# Exploring nanobody mutations against an Acinetobacter helix-turn-helix protein

The target is a DNA-binding helix-turn-helix protein from Acinetobacter.

Target sequence: MSTTATPSPYKFPRRNTYPAAILSELLDGKRITNAQMMDKLNCPHAASVMGHLRNACHWGVLIRDRTKSTYSGLGELTHEKEYWLDGKDIVDLKASDPRVEKFLKANRKS

Starting nanobody, numbered sequentially along the chain: QVQLQESGGGLVQPGGSLRLSCAASGFIGDDYSMSWVRQAPGEGREWVSSIDWADGYTYYADSVKGRFTIARDNVKNTLYLLMDSLKSDDTAVYYCARSRIGRGGKMSWGQGTQVTVSS

A model of the two together, with the target as the first chain:
């Protein structure tokens, strides 16, 4: 019937959208950069999708980021955003919100 | 495979407006995103705007928010970019691109259409 926890305010994006594809990676415990979003997910607008997840889907409190300095394939120093969810937060979410596993299952099939 | 053809570019004064079109040769698909990407002379490609085909949600680069509007026509398989309040910094070749969301496909690109903003 009712749970001991209040439902979270987080919104789960629809299947076959970039927010869903990226959120699936984050909930699977992956750290992902803007370059990896392009290379692995075909997403050329990583920052705007992160804004959508943070603001419209209310994941902003949990999504962490940092600016990484790295070297390009041409040897130039570059600056790149990296994004993740803390492992403790993922464990807590999976334990308290049954929508997380339902979301992951739906998106793994896409 | 879907072929993309841009049109609607031209010469316009600062503060002016243009509408770009991108005609697709076939069905775009619910698991795709459509994008506008631009390239100014001597510069790399700059993402401008995208729309996720499944739900129509739109994204904009900060440099164009409030001035550009991306739109789609599912019946005509056509993507649009409505550009208002154009600035000299908007001068570029504008490309339309079709991307499979997630891993698995190559992006399809059009040939581009030139937009020149000049006094």
């Amino acid at each position: 019937m009712s749970t001991t926890a209040t439902p979270s305010p987080y919104k789960f994006p629809r299947r076959n959208t970039y927010p869903a594809a990226i959120l699936s990676e984050l909930l699977d415990g992956k750290r992902i950069t803007n370059a990896q979003m392009m290379d692995k997910l075909n997403c050329p607008h990583a920052a705007s999708v992160m804004g959508h997840l943070r603001n419209a889907c209310h994941w902003g409190v949990l999504i962490r980021d940092r600016t990484k300095s790295t070297y390009s394939g041409l040897g130039e120093l570059t600056h790149e955003k990296e994004y993740w969810l803390d492992g403790k937060d993922i464990v807590d979410l999976k334990a308290s919100d049954p929508r997380v596993e339902k979301f992951l299952k739906a998106n793994r099939k896409s | 495979q879907v072929q993309l053809q841009e049109s609607g570019g031209g010469l316009v004064q600062p503060g002016g407006s243009l509408r770009l079109s991108c005609a697709a040769s076939g069905f775009i698909g619910d698991d795709y995103s459509m994008s506008w990407v631009r390239q100014a002379p001597g510069e790399g490609r700059e993402w401008v705007s995208s729309i996720d085909w499944a739900d129509g949600y739109t994204y904009y680069a900060d440099s164009v928010k409030g001035r550009f509007t991306i739109a789609r026509d599912n019946v005509k398989n056509t993507l649009y970019l409505l550009m208002d309040s154009l600035k000299s910094d908007d001068t570029a070749v504008y490309y339309c691109a079709r991307s499979r969301i997630g891993r698995g496909g190559k992006m399809s690109w059009g040939q581009g259409t030139q937009v020149t903003v000049s006094s």

All structures and binding effects here are model predictions, so experiments might show something different.

## D52T

The binder's Asp52, in CDR2, rests against target Thr17 and hydrogen-bonds to the backbone of target Tyr18. What is the likely effect of D52T?

Result: A predicted gain in binding, and D52T is carried forward.

Thr52 keeps the Thr17 contact but gives up the backbone bond, while binder Ser33 gains a hydrogen bond to Tyr18. Binder Ser50 and Tyr57 lose their bonds to target His45 and His52, respectively. A compact, uncharged side chain may suit this spot well enough to offset those losses.

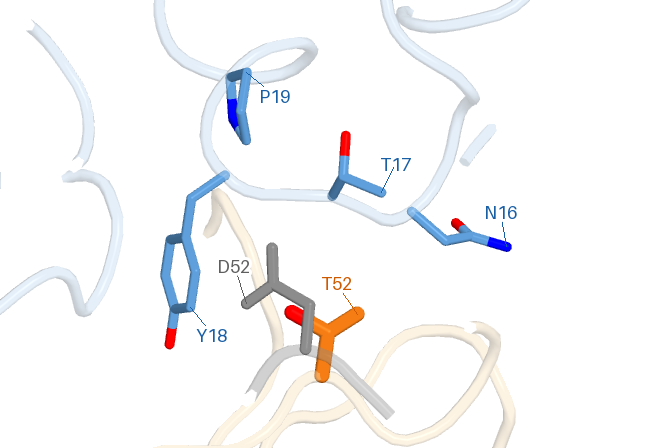
D52T beside target Thr17 and Tyr18, with the old side chain gray, the new one orange and target residues blue. Each close-up shows one of several predicted models, with close polar atoms joined by dashes; the description keeps to bonds found in a majority of the models.

## Y59S

Binder Tyr59, also in CDR2, lies against target Tyr18, His45, Ser48 and Val49. If the best design so far acquires Y59S, which way does binding move?

Result: Sharply downward, according to the prediction.

The mutant cannot be placed reliably on the target. Serine is probably too small to span the surface the ring covers.

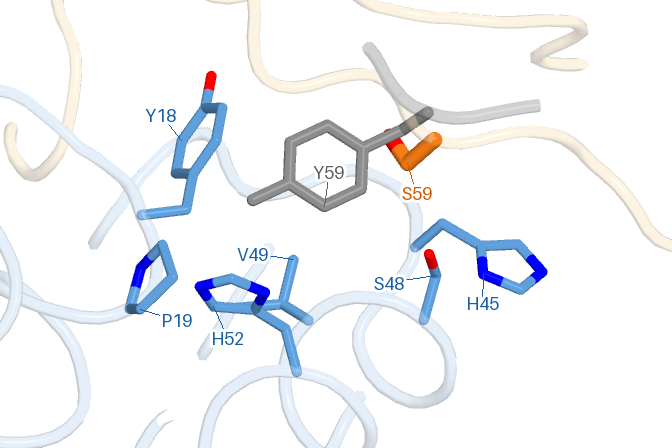
Y59S among target Tyr18, His45, Ser48 and Val49.

## D55Y

In CDR2, binder Asp55 only grazes target Arg14 and Thr17. On a budget reserved for improvements, does D55Y qualify?

Result: It doesn't; predicted binding is flat.

Tyr55 settles against both residues, and binder Tyr57 reaches Thr17, but binder Asp31 loses touch with target Asn16. The changes may cancel out.

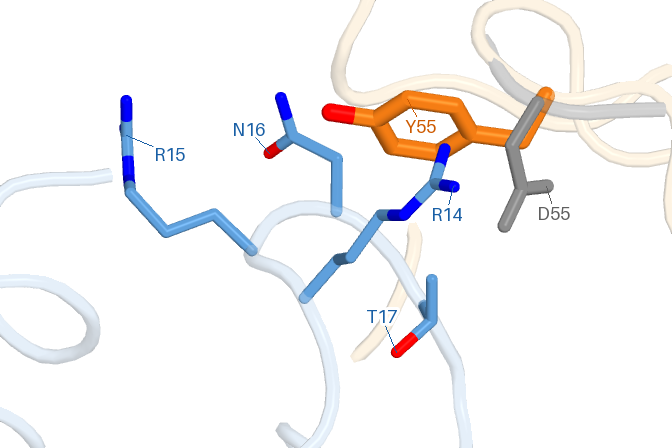
D55Y near target Arg14 and Thr17.

## G102D

Binder Gly102, in CDR3, forms a backbone-to-backbone hydrogen bond with target Leu41. Is G102D good or bad for binding?

Result: Neither, as modelled, so glycine stays.

Asp102 makes a salt bridge with target Lys109, but the backbone bond disappears, as does binder Ile101's contact with target Asn16. The new charge pair seems only to repay what is lost.

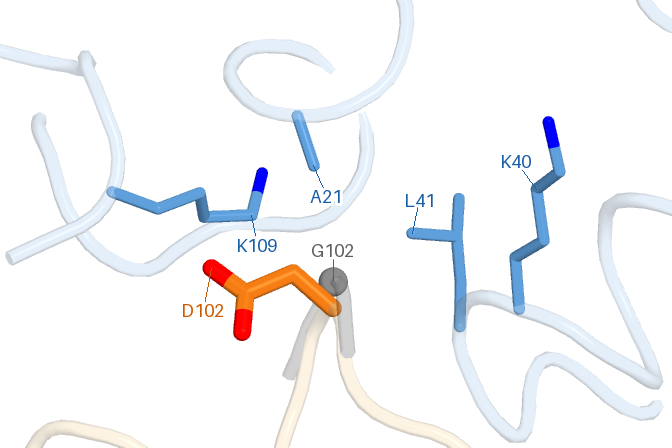
G102D with target Lys40, Leu41 and Lys109.

## G102I

Isoleucine puts a branched hydrocarbon at the same binder position, where glycine bonds to target Leu41. Does G102I tend to improve or spoil binding?

Result: It is predicted to do neither.

Ile102 just brushes target Ala21 and Lys40. The Leu41 bond goes, along with one between binder Arg103 and target Asn42, while binder Ser50 regains its bond to target His45. This looks like another even trade.

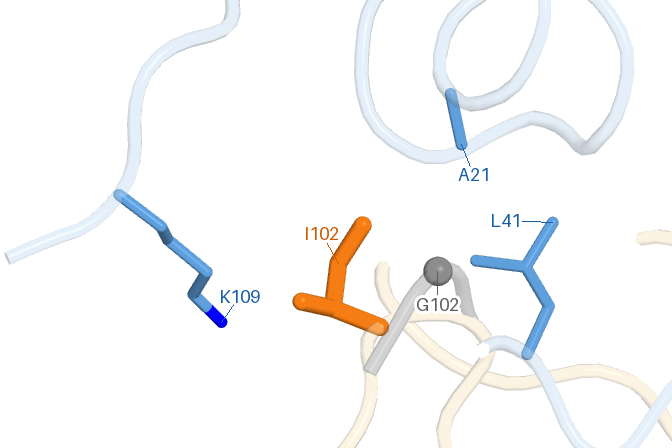
G102I near target Ala21 and Leu41.

## D55S and G102T

This mutant alters binder Asp55, at the edge of target Arg14 and Thr17, and binder Gly102, the partner of target Leu41. Should we expect D55S with G102T to improve the binder?

Result: No, expect a steep decline.

No dependable bound structure emerges, so contacts cannot explain the drop. Both positions tolerate other substitutions, and neither mutation can be blamed alone.

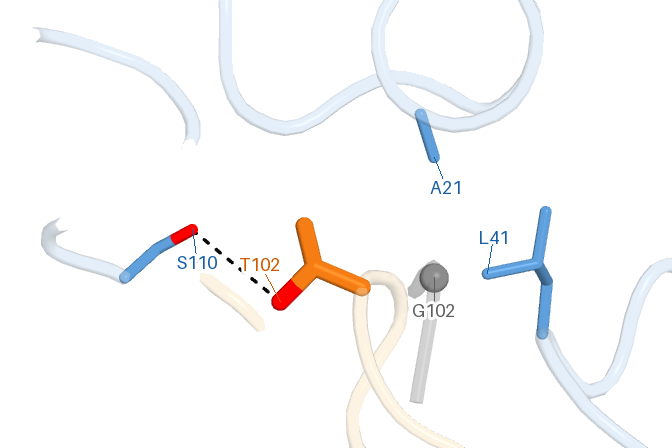
G102T beside target Ala21, Leu41 and Ser110.

## S33K

Binder Ser33, in CDR1, nestles against target Tyr18 and hydrogen-bonds to it. What is S33K likely to do?

Result: A large loss of binding is predicted.

The mutant's position on the target is uncertain. A long, charged lysine probably cannot fit where serine's little hydroxyl meets Tyr18.

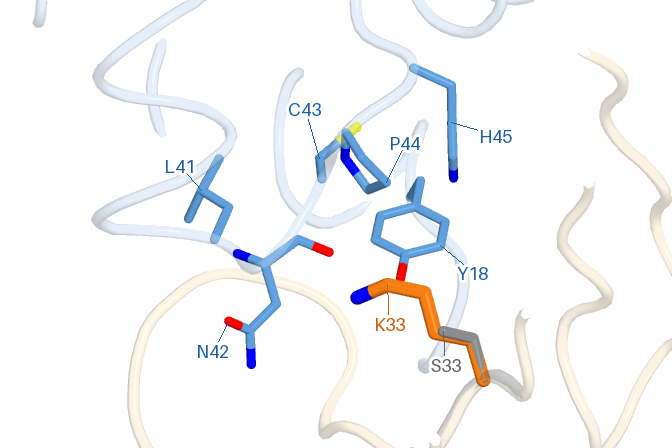
S33K laid onto the earlier design's pose, near target Tyr18, Asn42 and His45.

## T52L

Binder Thr52 touches target Thr17. Supposing we make T52L, where does binding go?

Result: Downward, the model suggests, so threonine stays.

Leu52 touches both Thr17 and Tyr18 on the target, but binder Ser33 no longer packs against Tyr18. The bulkier side chain may win its contact at a neighbor's expense.

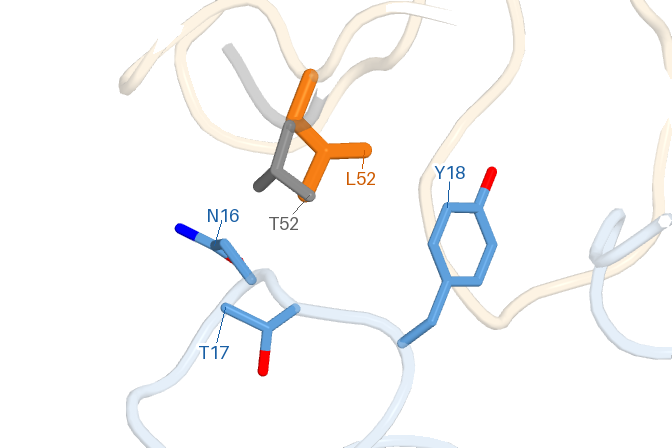
T52L against target Thr17 and Tyr18.

## W53L

Binder Trp53, in CDR2, makes no consistent contact with the target. If only stronger binders are worth making, does W53L make the cut?

Result: It does; computed binding goes up. The best design so far now carries D52T and W53L.

Leu53 has no lasting contact either, but its neighbor Ala54 gains a backbone hydrogen bond to target Arg14 and rests on target Asn16. Removing the large indole may let the loop settle closer.

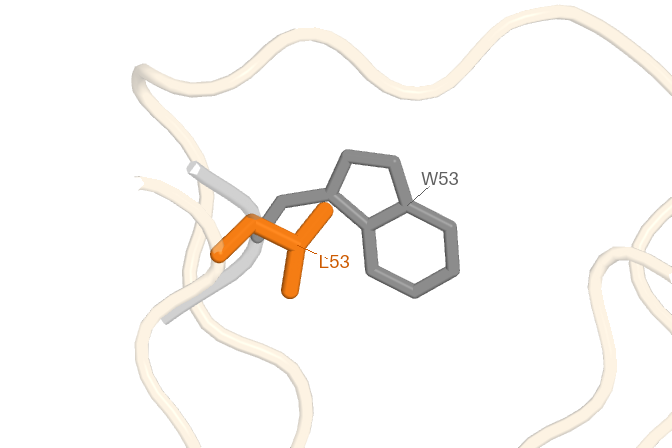
W53L, with no target residue near enough to draw.

## Y59E

Binder Tyr59 now touches target His45, Ser48, Val49 and His52, and hydrogen-bonds to His52. Is Y59E good news or bad?

Result: Bad, with a large predicted loss.

Glu59 retains only His45 and Ser48. Elsewhere, binder Arg103 pairs with target Glu25 but also nears the like-charged target Lys30. A carboxylate is probably a poor substitute for a ring lying on hydrophobic Val49.

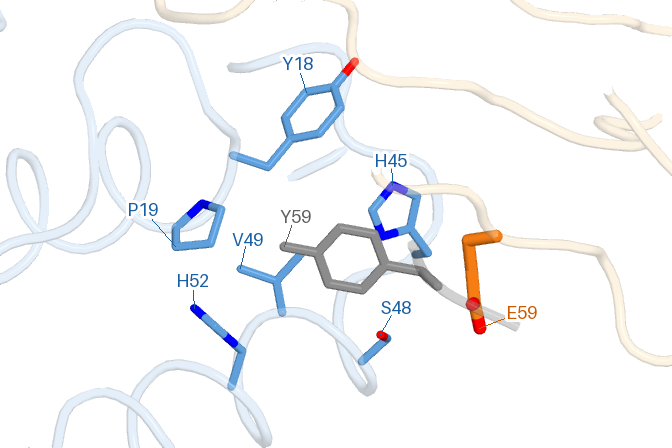
Y59E facing target His45, Ser48, Val49 and His52.

## Y59N

Asparagine offers a neutral amide in place of the binder ring that stretches from target His45 to His52. Would Y59N help or harm binding?

Result: It is predicted to harm it.

Asn59 touches His45 and hydrogen-bonds to target Ser48, but seems too short to reach target Val49 and His52. Binder Arg103 again pairs with target Glu25, this time close to target Lys30 and Lys40.

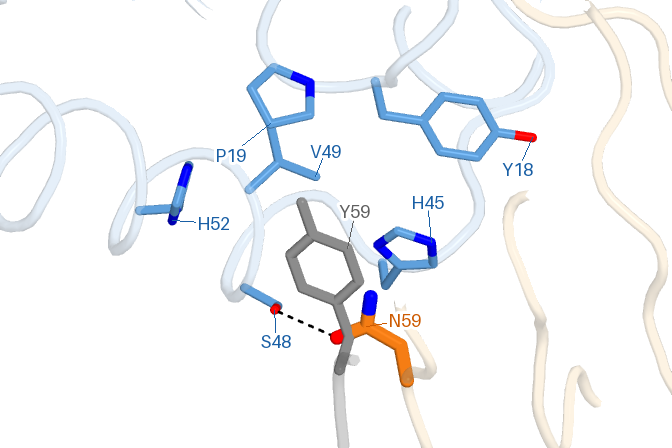
Y59N alongside target His45, Ser48 and His52.

## D31N

Binder Asp31, in CDR1, leans on target Asn16. If we remove its charge with D31N, should the binder improve?

Result: No, expect no meaningful change. Aspartate stays.

Asn31 keeps the contact, suggesting the charge matters little. Binder Ser33 loses its hydrogen bond to target Tyr18 at no evident net cost.

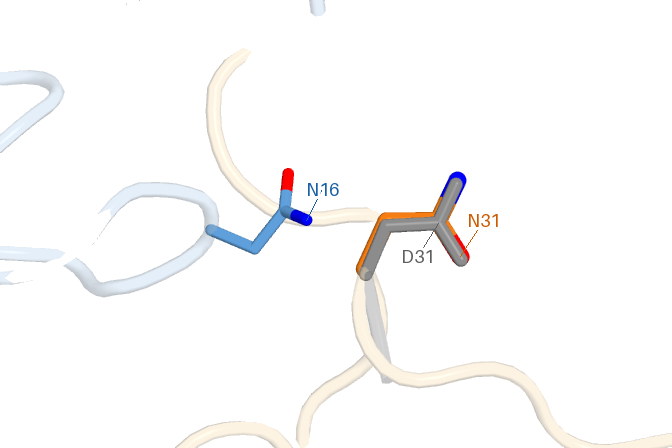
D31N next to target Asn16.

## D55Y with Leu53 in place

In the best design so far, binder Asp55 now sits against target Arg14 and Thr17. Does D55Y earn a share of the budget in this setting?

Result: It doesn't; predicted binding goes down.

Tyr55 keeps both contacts, and binder Tyr57 and Tyr59 add others. However, binder Ala54 loses its hold on target Arg14 and Asn16, and binder Asp31 also leaves Asn16. The once-neutral mutation may hurt now because it undoes the contacts that arrived with W53L.

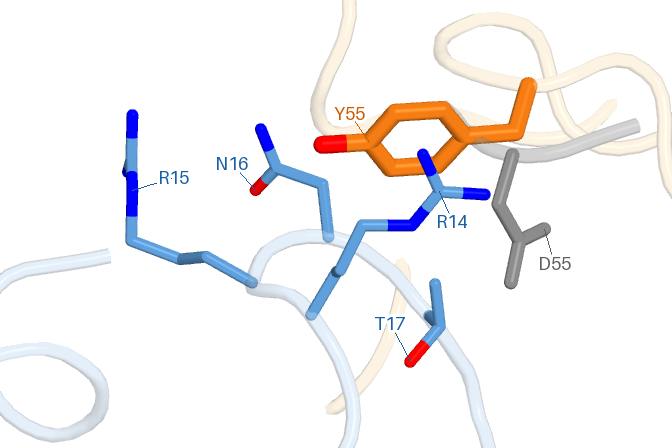
D55Y beside target Arg14, Asn16 and Thr17.

## Y59H

Histidine keeps an aromatic ring where binder Tyr59 meets target His45, Ser48, Val49 and His52. Is Y59H good or bad for binding?

Result: Bad, and by a wide predicted margin.

His59 touches His45 and hydrogen-bonds to Ser48 but misses Val49 and His52, so a smaller, more polar ring is apparently not enough. Asparagine makes similar contacts, which leaves its milder loss unexplained.

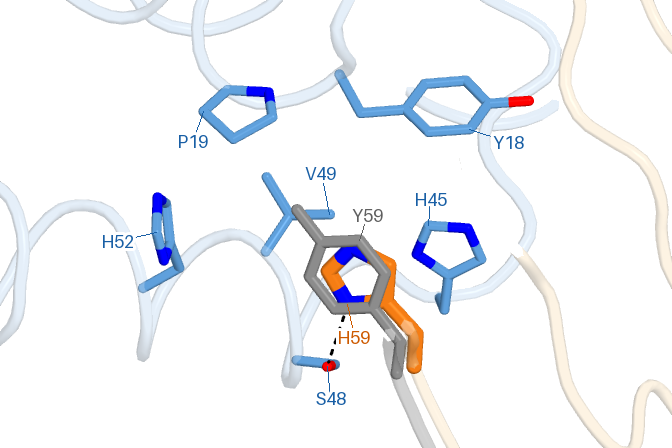
Y59H among target His45, Ser48, Val49 and His52.

## Y59T

Binder Tyr59 covers that same patch and hydrogen-bonds to target His52. Does Y59T, which retains a hydroxyl, tend to improve or spoil binding?

Result: It is predicted to spoil it badly.

Thr59 touches only target His45. A hydroxyl seems of little use without tyrosine's reach and broad surface.

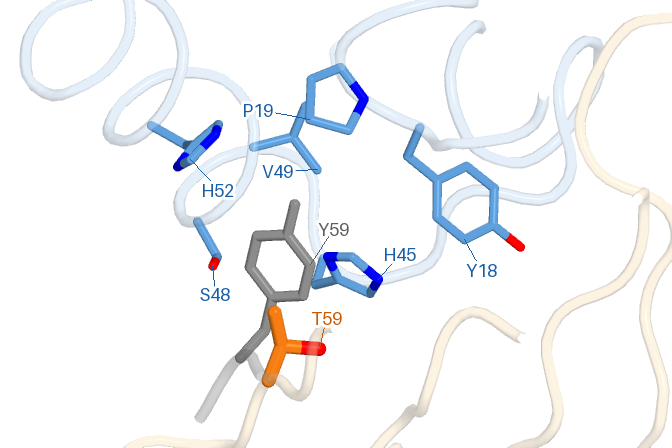
Y59T near target His45, Ser48 and Val49.

## D30Y and I101V

Binder Asp30, in CDR1, skims target Asn16, while binder Ile101, in CDR3, lies across target Asn16, Thr17 and Tyr18. If we introduce D30Y and I101V together, should we expect a better binder?

Result: Yes, improvement is expected, and both mutations are kept.

Tyr30 still only skims Asn16, and Val101 touches the same residues with one less carbon. The contacts do not explain the gain, and neither mutation can be credited alone.

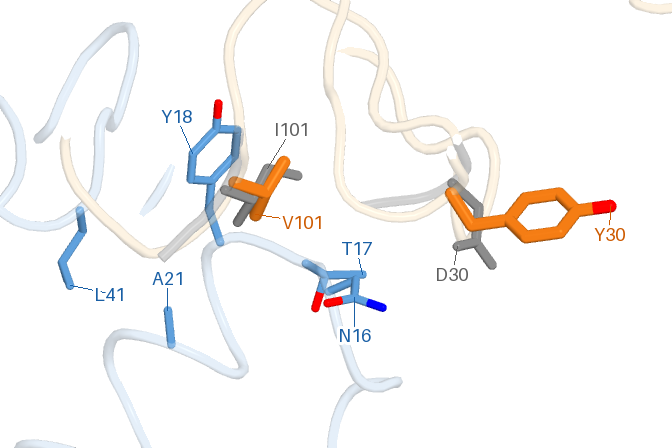
I101V and D30Y with target Asn16, Thr17 and Tyr18.

## D30Y, D52T, W53L and I101V together

The best design overall carries these four mutations. It is predicted to bind far better than the starting nanobody, and its interface is modelled with confidence.

Final sequence: QVQLQESGGGLVQPGGSLRLSCAASGFIGYDYSMSWVRQAPGEGREWVSSITLADGYTYYADSVKGRFTIARDNVKNTLYLLMDSLKSDDTAVYYCARSRVGRGGKMSWGQGTQVTVSS

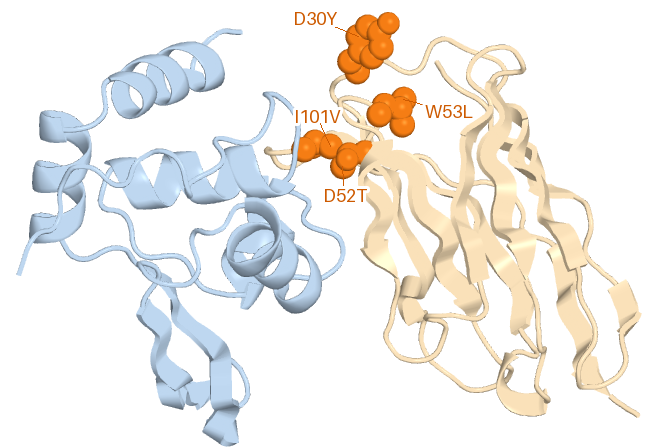
The whole final complex, with the target pale blue, the binder pale orange and side chains that differ from the start as orange spheres.

## What this target wants from a binder

The predictions most clearly favor tyrosine at binder position 59, lying on the target's helical Ser48, Val49 and His52 and hydrogen-bonding to His52. Serine, threonine, asparagine, glutamate and histidine all do worse.

Around target Asn16, Thr17 and Tyr18, they favor compact binder side chains: Ser33 over lysine, and Thr52 over aspartate or leucine. Val101 also sits here, though it is supported only in combination with Tyr30. Leucine is preferred to tryptophan at position 53, apparently because it lets binder Ala54 reach target Arg14 and Asn16. With that arrangement in place, tyrosine at position 55 is best avoided.

The rest of the modelled interface includes binder Trp47 against target Pro44 and His45, binder Tyr57 against target His52, and CDR3 backbone hydrogen bonds to target Lys40, Leu41 and Asn42. Adding a charged or hydrophobic side chain at binder position 102 brings no predicted benefit, so any new contact should be weighed against those it displaces.